The target is a bacterial beta-hydroxyacyl-ACP dehydratase.

Target sequence: MGFTTKRTMWYELGDLERTGDSGLRAVAFVPADSPWFDGHFPGRPVLPGIAQLGMVLALISKATGTALFIRQVGRVRFKRVIPPGSHLTLYAEAKPGKAGQYLFRIEKGSDLVCSGNMTVAGKN

Starting nanobody, numbered sequentially along the chain: EVQLQASGGGLVQAGGSLRLSCAASRSLFDFIIGGWYRQAPGKQRELVASILNNGITNYPDSVKGRFAISRDNAENTVYLQMNSLKPEDTAVYYCNTVDADGNAFWGQGTQVTVSS

The predicted pose of the binder on its target:
């Protein structure tokens, strides 16, 4: 009996690349059957803001090869809802001379859907 | 492989409280998001609470103000404090975690039954 874990895909990141000296970009897909939409919200499924922040952290973590956590977020703006099945582009730009600090944004097509600042740190 | 063990369910009267625990088999720092979901018979599974690895939380309106999610990194455990329970909160509750690749890992359910 005991407990079990099952792998499901809540989002996919692909096409990770560097842009310029300090920029990061990736594409993301949020499957229509992602559990993030379960009960969020009945009749109007919307990707939670916490999931959007998580995807940005994932971009930075994968690009740096380091397990990271969020120390701080600031000036976060959620400008458009992200529905199920969305294809997104994630951007993160490292702030010069400020270790672990990034400006980020998420776009759907040419539309800005989320932006803000994120400070990240490694486990040690 | 990640193993999650949910516990703390039971029978409680309306207006009562329960605290659920979700113990992980490895460091919670490996996961970006932790969460609790619930599913009543014949209903779709629904999100109840989620928490980022820095403590930022999210709740649907149906439980906001009554439920609180937290994490204890030293014990590798995510908790759900449920207060002011109502019969409509009756469900099997499942915890989960999500890693940087977007993979979700689920615990076994724990039954919560709220009587009138």
């Amino acid at each position: 009996m005991g407990f079990t874990t099952k792998r499901t895909m809540w989002y996919e990141l692909g096409d990770l690349e560097r842009t310029g000296d300090s920029g990061l970009r990736a594409v993301a897909f949020v499957p229509a059957d992602s559990p993030w939409f379960d009960g969020h919200f009945p009749g109007r499924p919307v990707l939670p803001g916490i999931a959007q922040l998580g995807m940005v952290l994932a971009l930075i973590s994968k690009a740096t090869g380091t397990a990271l956590f969020i120390r701080q977020v600031g000036r976060v703006r959620f400008k458009r809802v992200i529905p199920p099945g969305s294809h997104l582009t994630l951007y993160a730009e490292a702030k010069p001379g400020k270790a672990g600090q990034y400006l980020f944004r998420i776009e759907k097509g040419s539309d800005l859907v989320c932006s803000g600042n994120m400070t990240v740190a490694g486990k040690n | 492989e990640v193993q999650l063990q949910a516990s703390g369910g039971g029978l409680v009267q309306a207006g009562g409280s329960l605290r659920l625990s979700c113990a992980a088999s490895r460091s919670l720092f490996d996961f970006i998001i932790g969460g609790w979901y619930r599913q009543a018979p014949g209903k779709q599974r629904e999100l109840v609470a989620s928490i980022l690895n820095n403590g930022i939380t999210n709740y649907p309106d149906s439980v906001k103000g009554r439920f609180a999610i937290s994490r204890d990194n030293a014990e590798n455990t995510v908790y759900l404090q449920m207060n002011s329970l109502k019969p409509e909160d009756t469900a099997v509750y499942y915890c989960n975690t999500v890693d940087a690749d977007g993979n979700a890992f689920w615990g076994q359910g724990t039954q919560v039954t709220v009587s009138s």

All structures and effects described here are computational predictions, and none has been confirmed by experiment.

The first step is N53S+N58Y+N103D. The binder's N53, in CDR2, hydrogen-bonds to the backbone of target L68 and I70 and lies against F69. Its N58, also in CDR2, touches target I50, and N103 in CDR3 hydrogen-bonds to target R7. Predicted affinity is lower, and the starting design is kept. The variant cannot be placed reliably on the target. Serine may be too short to reach the backbone as asparagine does, but the three effects cannot be separated here.

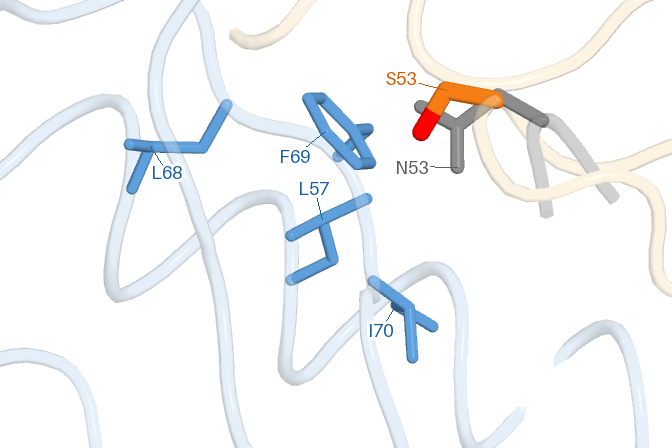
N53S beside target L57, L68, F69 and I70, with the old side chain in gray, the new one in orange and target residues in blue. Here and below, any dashes link polar atoms that lie close in one sampled model; the text goes by what most predictions agree on, which may be fewer bonds.

Next comes L52E+I56L+A100V. In CDR2, L52 rests on target I50 and L53, while I56 only grazes I50 and V73. In CDR3, A100 makes a backbone hydrogen bond to target Y11. The combination is expected to reduce affinity and is dropped. No dependable binding mode emerges. One plausible cost is placing a charged glutamate against aliphatic side chains that cannot replace the water it loses.

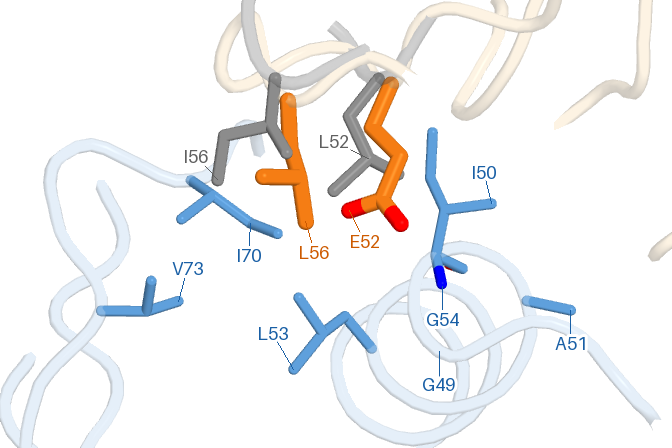
L52E and I56L, overlaid on the earlier pose, near target I50, L53, I70 and V73.

L52E+N54E+D101S alters the same leucine, along with N54 in CDR2, which touches target I70, and D101 in CDR3, which forms a salt bridge with target K62. Against the starting design, predicted affinity is lower, and the mutations are discarded. The variant's position is again uncertain. It brings acids to a nonpolar patch and removes the lysine's charged partner, either of which could hurt.

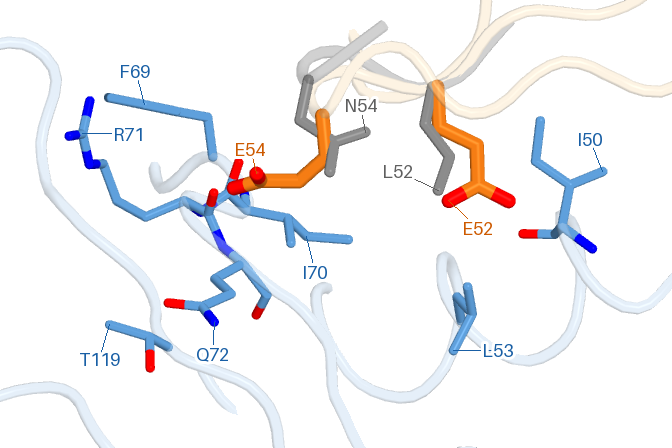
L52E and N54E, overlaid on the earlier pose, near target I50, L53, F69 and I70.

The following step tests I56L alone, at the CDR2 residue that brushes target I50 and V73. This mutation is expected to reduce affinity and is not kept. The modelled complex becomes unreliable, which such light contacts do not explain. The mutation could, however, account for the second step's result without any contribution from L52E.

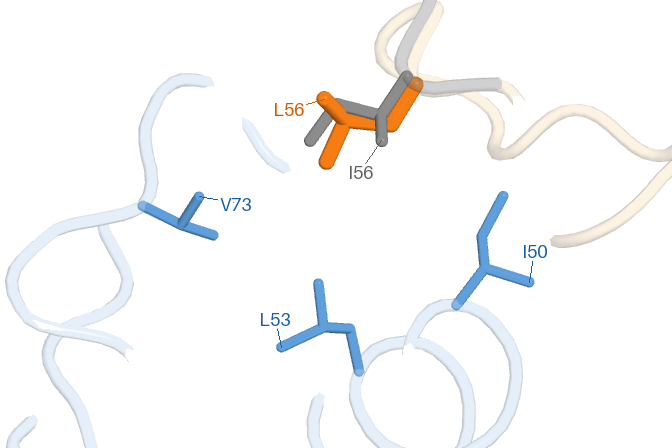
I56L with target I50, L53 and V73.

N53F replaces the CDR2 asparagine that bonds to the backbone of target L68 and I70. Predicted affinity falls, so the starting design stands. No trustworthy pose is found. Although target F69 is close by, a phenyl ring cannot hydrogen-bond to the backbone as an amide does. Together with the first step, this suggests that the site favors asparagine's length and polarity.

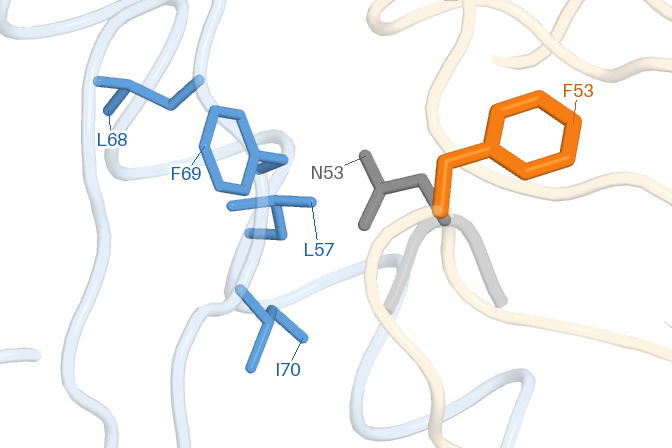
N53F with target L57, L68, F69 and I70.

In N58W+V98H+N103D, the outgoing residues are N58 beside target I50, V98 of CDR3 against target W10, and N103, hydrogen-bonded to target R7. The set is expected to enhance affinity greatly, and the variant becomes the best design so far. W58 lies against target H40 and F41, H98 touches both W10 and W36, and D103 stays against R7 without the hydrogen bond. Nearby, the binder's S50 and L52 gain contact with target I50 and I70, respectively, and the backbone bond of its D99 shifts from Y11 to W10. The new rings probably cover the target's aromatic surface more fully, though no single mutation can be credited.

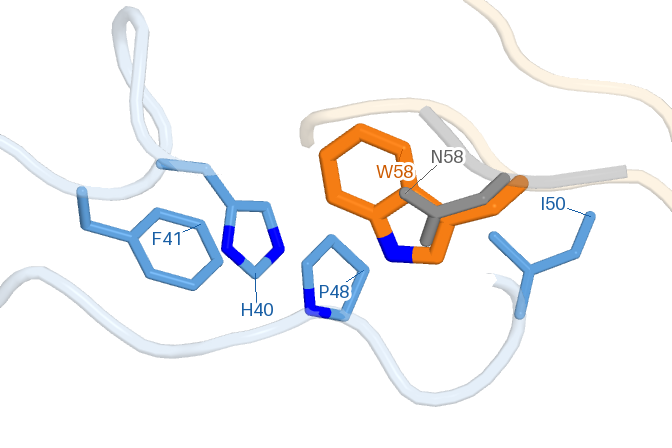
N58W with target H40, F41, P48 and I50.

F105V changes the CDR3 phenylalanine that rests against target T5 and R7. Predicted affinity is much lower than for the best design so far, and phenylalanine stays. Valine makes no consistent contact with the target, although the binder's W58 picks up target I50. The short side chain apparently cannot reach the surface that the ring covers near the target's N-terminus.

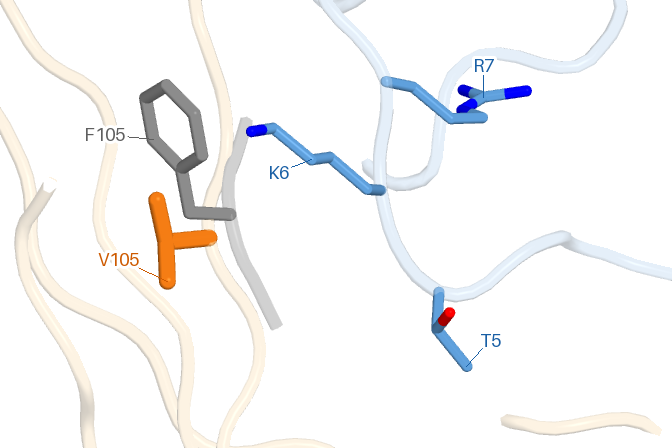
F105V with target T5, K6 and R7.

D99F+G102D+F105L falls entirely within CDR3. D99 and G102 hydrogen-bond to target W10 through their backbones, and F105 covers target T5 and R7. A large reduction in affinity is expected, and none of the three is retained. The variant has no well-defined placement. Losing the F105 ring may be enough, given the previous step, but a side chain at position 102 could also strain a loop that relies on glycine's flexibility.

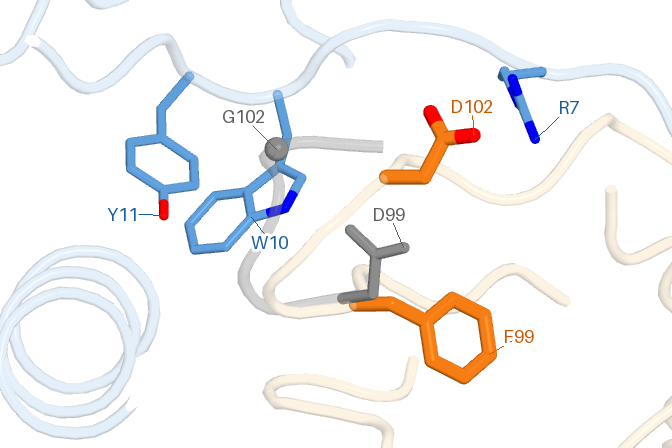
G102D and D99F, overlaid on the earlier pose, near target R7, W10 and Y11.

N54G removes the CDR2 side chain that touches target I70. Predicted affinity is higher, making this the best design so far. Glycine only skims target F69 and I70, but CDR1 gains contacts: F29 reaches target A67 and L68, and I32 reaches W10. Meanwhile, the binder's N53 gives up a hydrogen bond to the I70 backbone, and W58 leaves target F41. Glycine may allow a turn that lets the neighboring loops settle more closely.

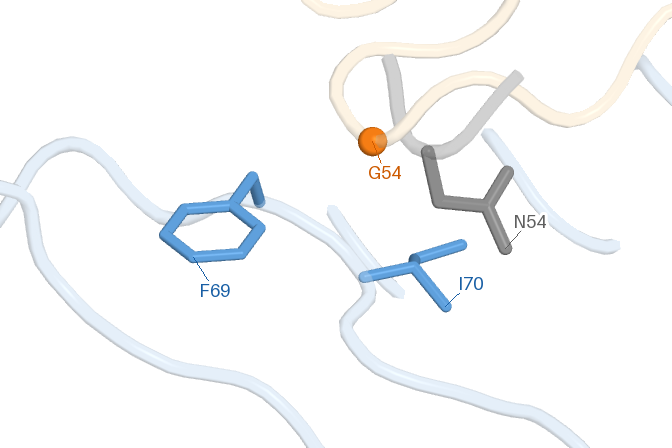
N54G with target F69 and I70.

The next step is S50I+L52A+G102L. The binder's S50, in CDR2, contacts target W36 and I50, its L52 sits among target I50, L53 and I70, and its G102 pairs with the W10 backbone. Predicted affinity drops sharply, and the variant is set aside. With no credible pose to inspect, the cause is open. Isoleucine could crowd a tight site, alanine could leave a hydrophobic gap, and leucine could disturb the backbone pairing.

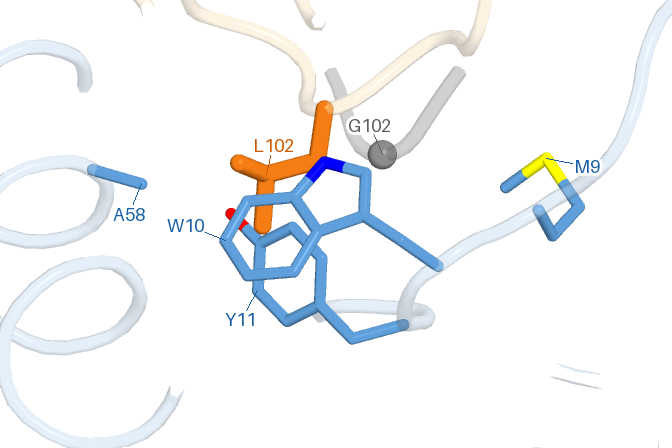
G102L, overlaid on the earlier pose, near target M9, W10, Y11 and A58.

I56W+D99E+D103G follows. In the best design so far, I56 touches target I70 and V73, D99 bonds to W10 through its backbone, and D103 is modelled in a salt bridge with R7. These mutations are expected to reduce affinity and are not carried forward. W56 meets target I50, L53 and V73, and E99 keeps the backbone bond. G103 merely brushes target T8, M9 and W10, and the binder's I32 loses W10. The missing salt bridge may outweigh the new contacts, or tryptophan may fit poorly, as leucine appears to at position 56.

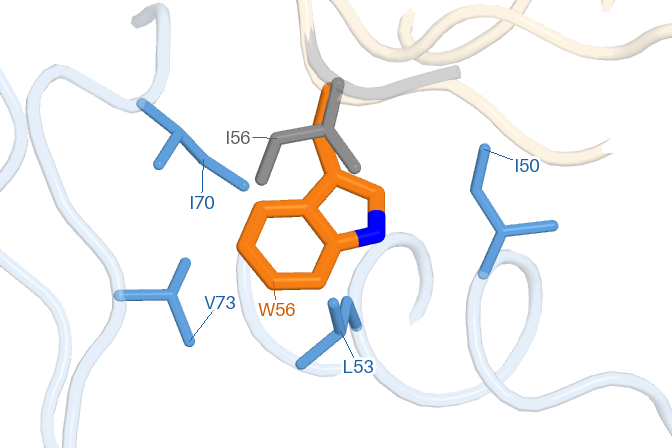
I56W with target I50, L53, I70 and V73.

I32V shortens a CDR1 residue that lies against target W10 and the helical residues G54, L57 and A58. Predicted affinity is essentially unchanged, and isoleucine is retained. Valine loses W10 but holds the helix contacts, while the binder's I33 gains target G54. Either branched hydrophobic residue seems able to cover this helix face.

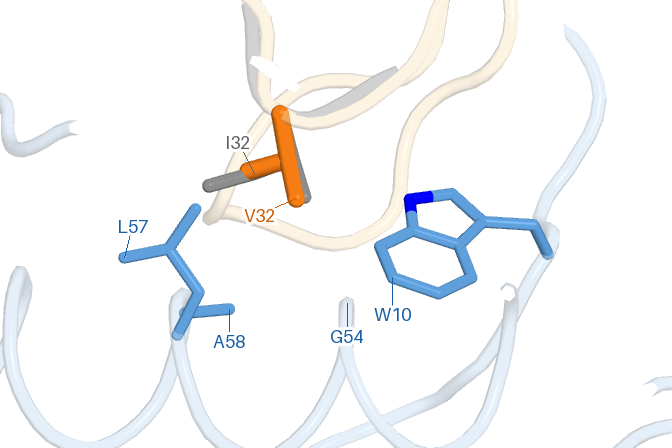
I32V with target W10, G54, L57 and A58.

W58Y exchanges the CDR2 tryptophan, now touching target H40 and I50, for another aromatic residue. The mutation is expected to enhance affinity and joins the best design so far. Tyrosine keeps both contacts, adds target P48 and hydrogen-bonds to H40. A ring with a polar tip probably suits a site where histidine borders nonpolar residues. Since Y58 and D103 now sit together in a favorable design, N53S becomes the likeliest cause of the first step's result.

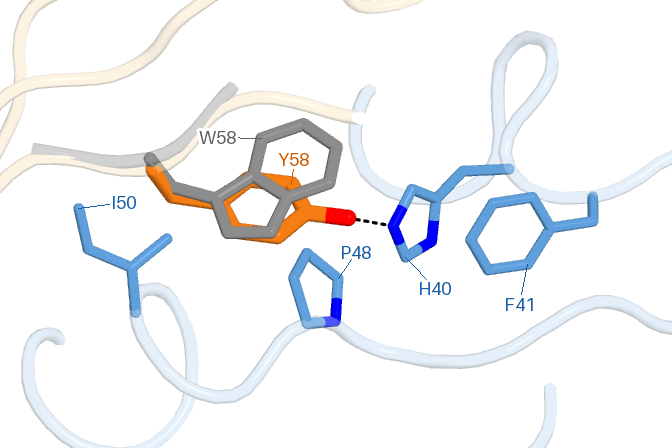
W58Y with target H40, F41, P48 and I50.

G54V puts a side chain back on the CDR2 glycine that skims target F69 and I70. Predicted affinity is lower, so glycine remains. Valine finds no stable contact, and the binder's F29 loses target A67, L68 and G122, despite small gains elsewhere. Glycine thus outperforms both asparagine and valine, which suggests that this position matters mainly through the shape of the loop.

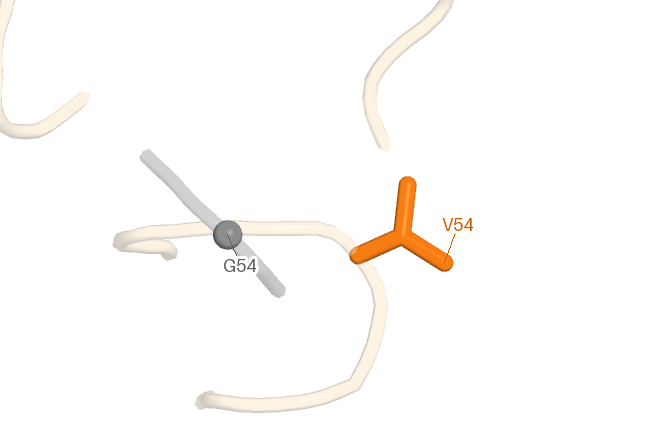
G54V, with the earlier binder overlaid on the new pose and no target residue close enough to be drawn.

I33S alters the CDR1 isoleucine that leans on target W36. This is expected to reduce affinity substantially, and the mutation is rejected. Serine hardly reaches the tryptophan, and F29 again loses target A67, L68 and G122. New contacts from the binder's Y37, L52 and I56 do not compensate. The hydrophobic bulk of I33 likely both covers W36 and helps position CDR1.

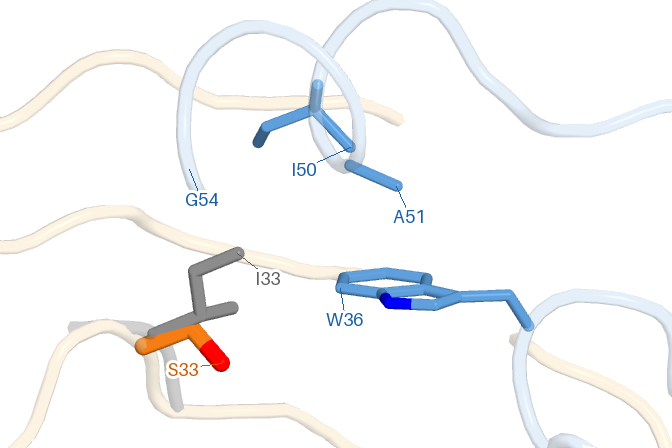
I33S with target W36, I50, A51 and G54.

D101E lengthens the CDR3 acid that pairs with target K62. No appreciable change in affinity is predicted, and aspartate is kept. Glutamate preserves the salt bridge, while the binder's A100 loses contact with K62 and its Q3 gains target F3. The flexible lysine can presumably meet an acid of either length.

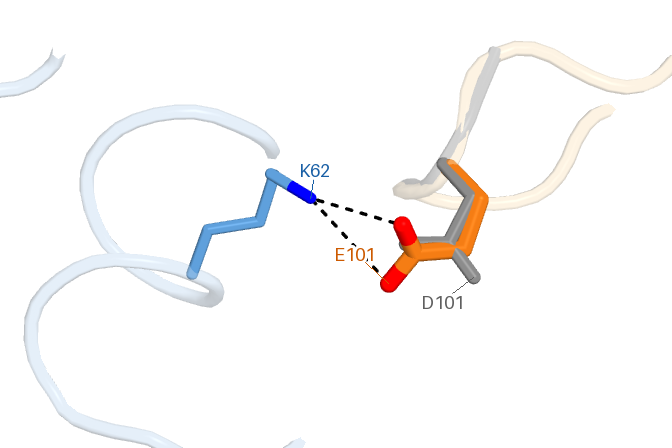
D101E with target K62.

T57I changes a CDR2 residue at the fringe of the interface, in faint contact with target I50. Predicted affinity stays about level, and the best design so far is unchanged. Isoleucine is just as peripheral, although the neighboring I56 gains target I50 and I70. The side chain probably buries too little surface for its hydrophobicity to matter.

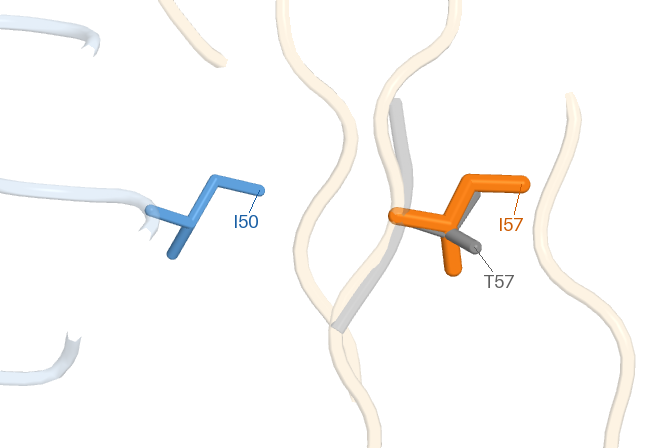
T57I with target I50.

D99L+G102V+D103N returns to CDR3, where D99 and G102 make backbone bonds to target W10, and D103 now only brushes target R7 through W10. The combination is expected to reduce affinity and is dropped. L99 has no persistent contact, V102 keeps its backbone bond and touches target M9, and N103 remains marginal. The binder's F29, I32 and R45 also lose contacts with target L68, W10 and G39, respectively. Position 102 can evidently carry a side chain and still pair, so the lost bond at 99 may matter more, though it is not tested alone.

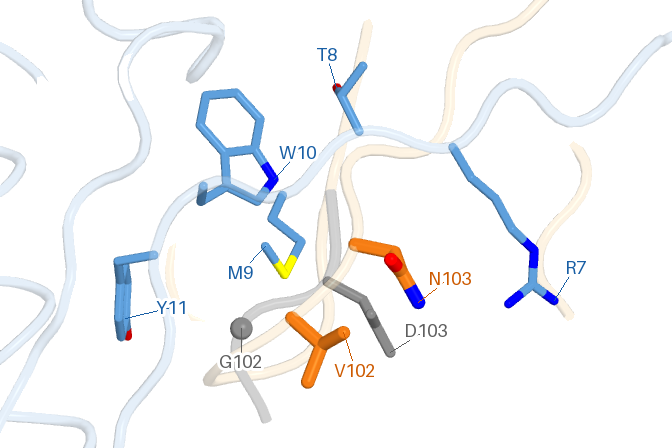
G102V and D103N with target R7, T8, M9, W10 and Y11.

Y58I replaces the CDR2 tyrosine that hydrogen-bonds to target H40 and lies against H40, P48 and I50. Predicted affinity is lower, and tyrosine stays. Isoleucine keeps only I50, and the binder's framework residue R45 loses its backbone bond to target G39. Hydrophobicity alone seems insufficient here, since both tryptophan and tyrosine reach H40 and isoleucine does not.

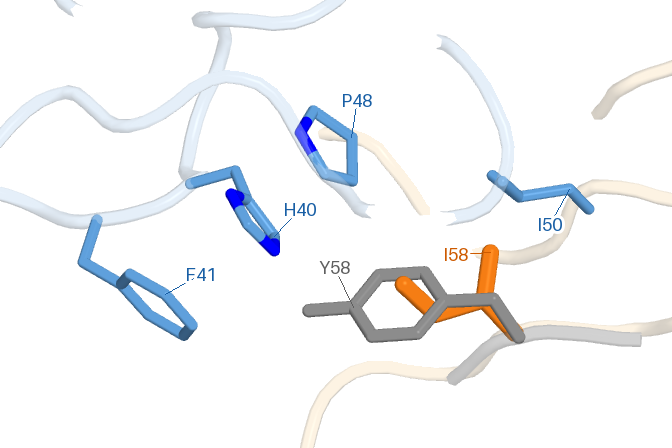
Y58I with target H40, F41, P48 and I50.

The overall best design carries N54G+N58Y+V98H+N103D. Its interface is modelled with confidence, and its predicted affinity is much higher than that of the starting nanobody.

Final sequence: EVQLQASGGGLVQAGGSLRLSCAASRSLFDFIIGGWYRQAPGKQRELVASILNGGITYYPDSVKGRFAISRDNAENTVYLQMNSLKPEDTAVYYCNTHDADGDAFWGQGTQVTVSS

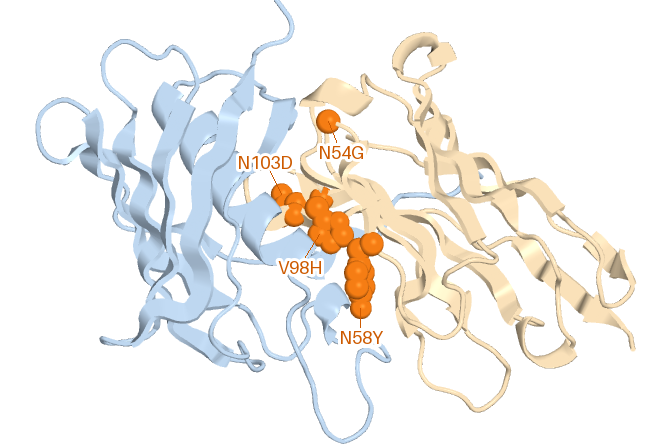
The whole final complex, with the target in pale blue, the binder in pale orange and the side chains that differ from the start as orange spheres.

The predictions favor a binder that covers this target's aromatic and aliphatic patches while pairing with its exposed backbone. In CDR1, that means hydrophobic bulk at 33 against target W36, isoleucine or valine at 32 against the helix, and F29 beside target A67 to F69. In CDR2, they favor asparagine at 53 for the target backbone near L68, glycine at 54, and tyrosine at 58 for target H40, P48 and I50. L52 and I56 are best left in place, while 57 accepts threonine or isoleucine.

In CDR3, the favored design sets H98 against target W10 and W36, preserves the backbone bonds to T8, W10 and Y11, offers K62 an acid of either length at 101, and keeps phenylalanine at 105. H98 and D103 are supported only as part of a group. The framework contributes too, with Y37, R45 and L47 engaging the target between P35 and G39. The predictions argue against shrinking I33 or F105, replacing N53, restoring a side chain at 54 or giving up the ring at 58, and, less certainly, against adding acids beside the hydrophobic patch that CDR2 covers.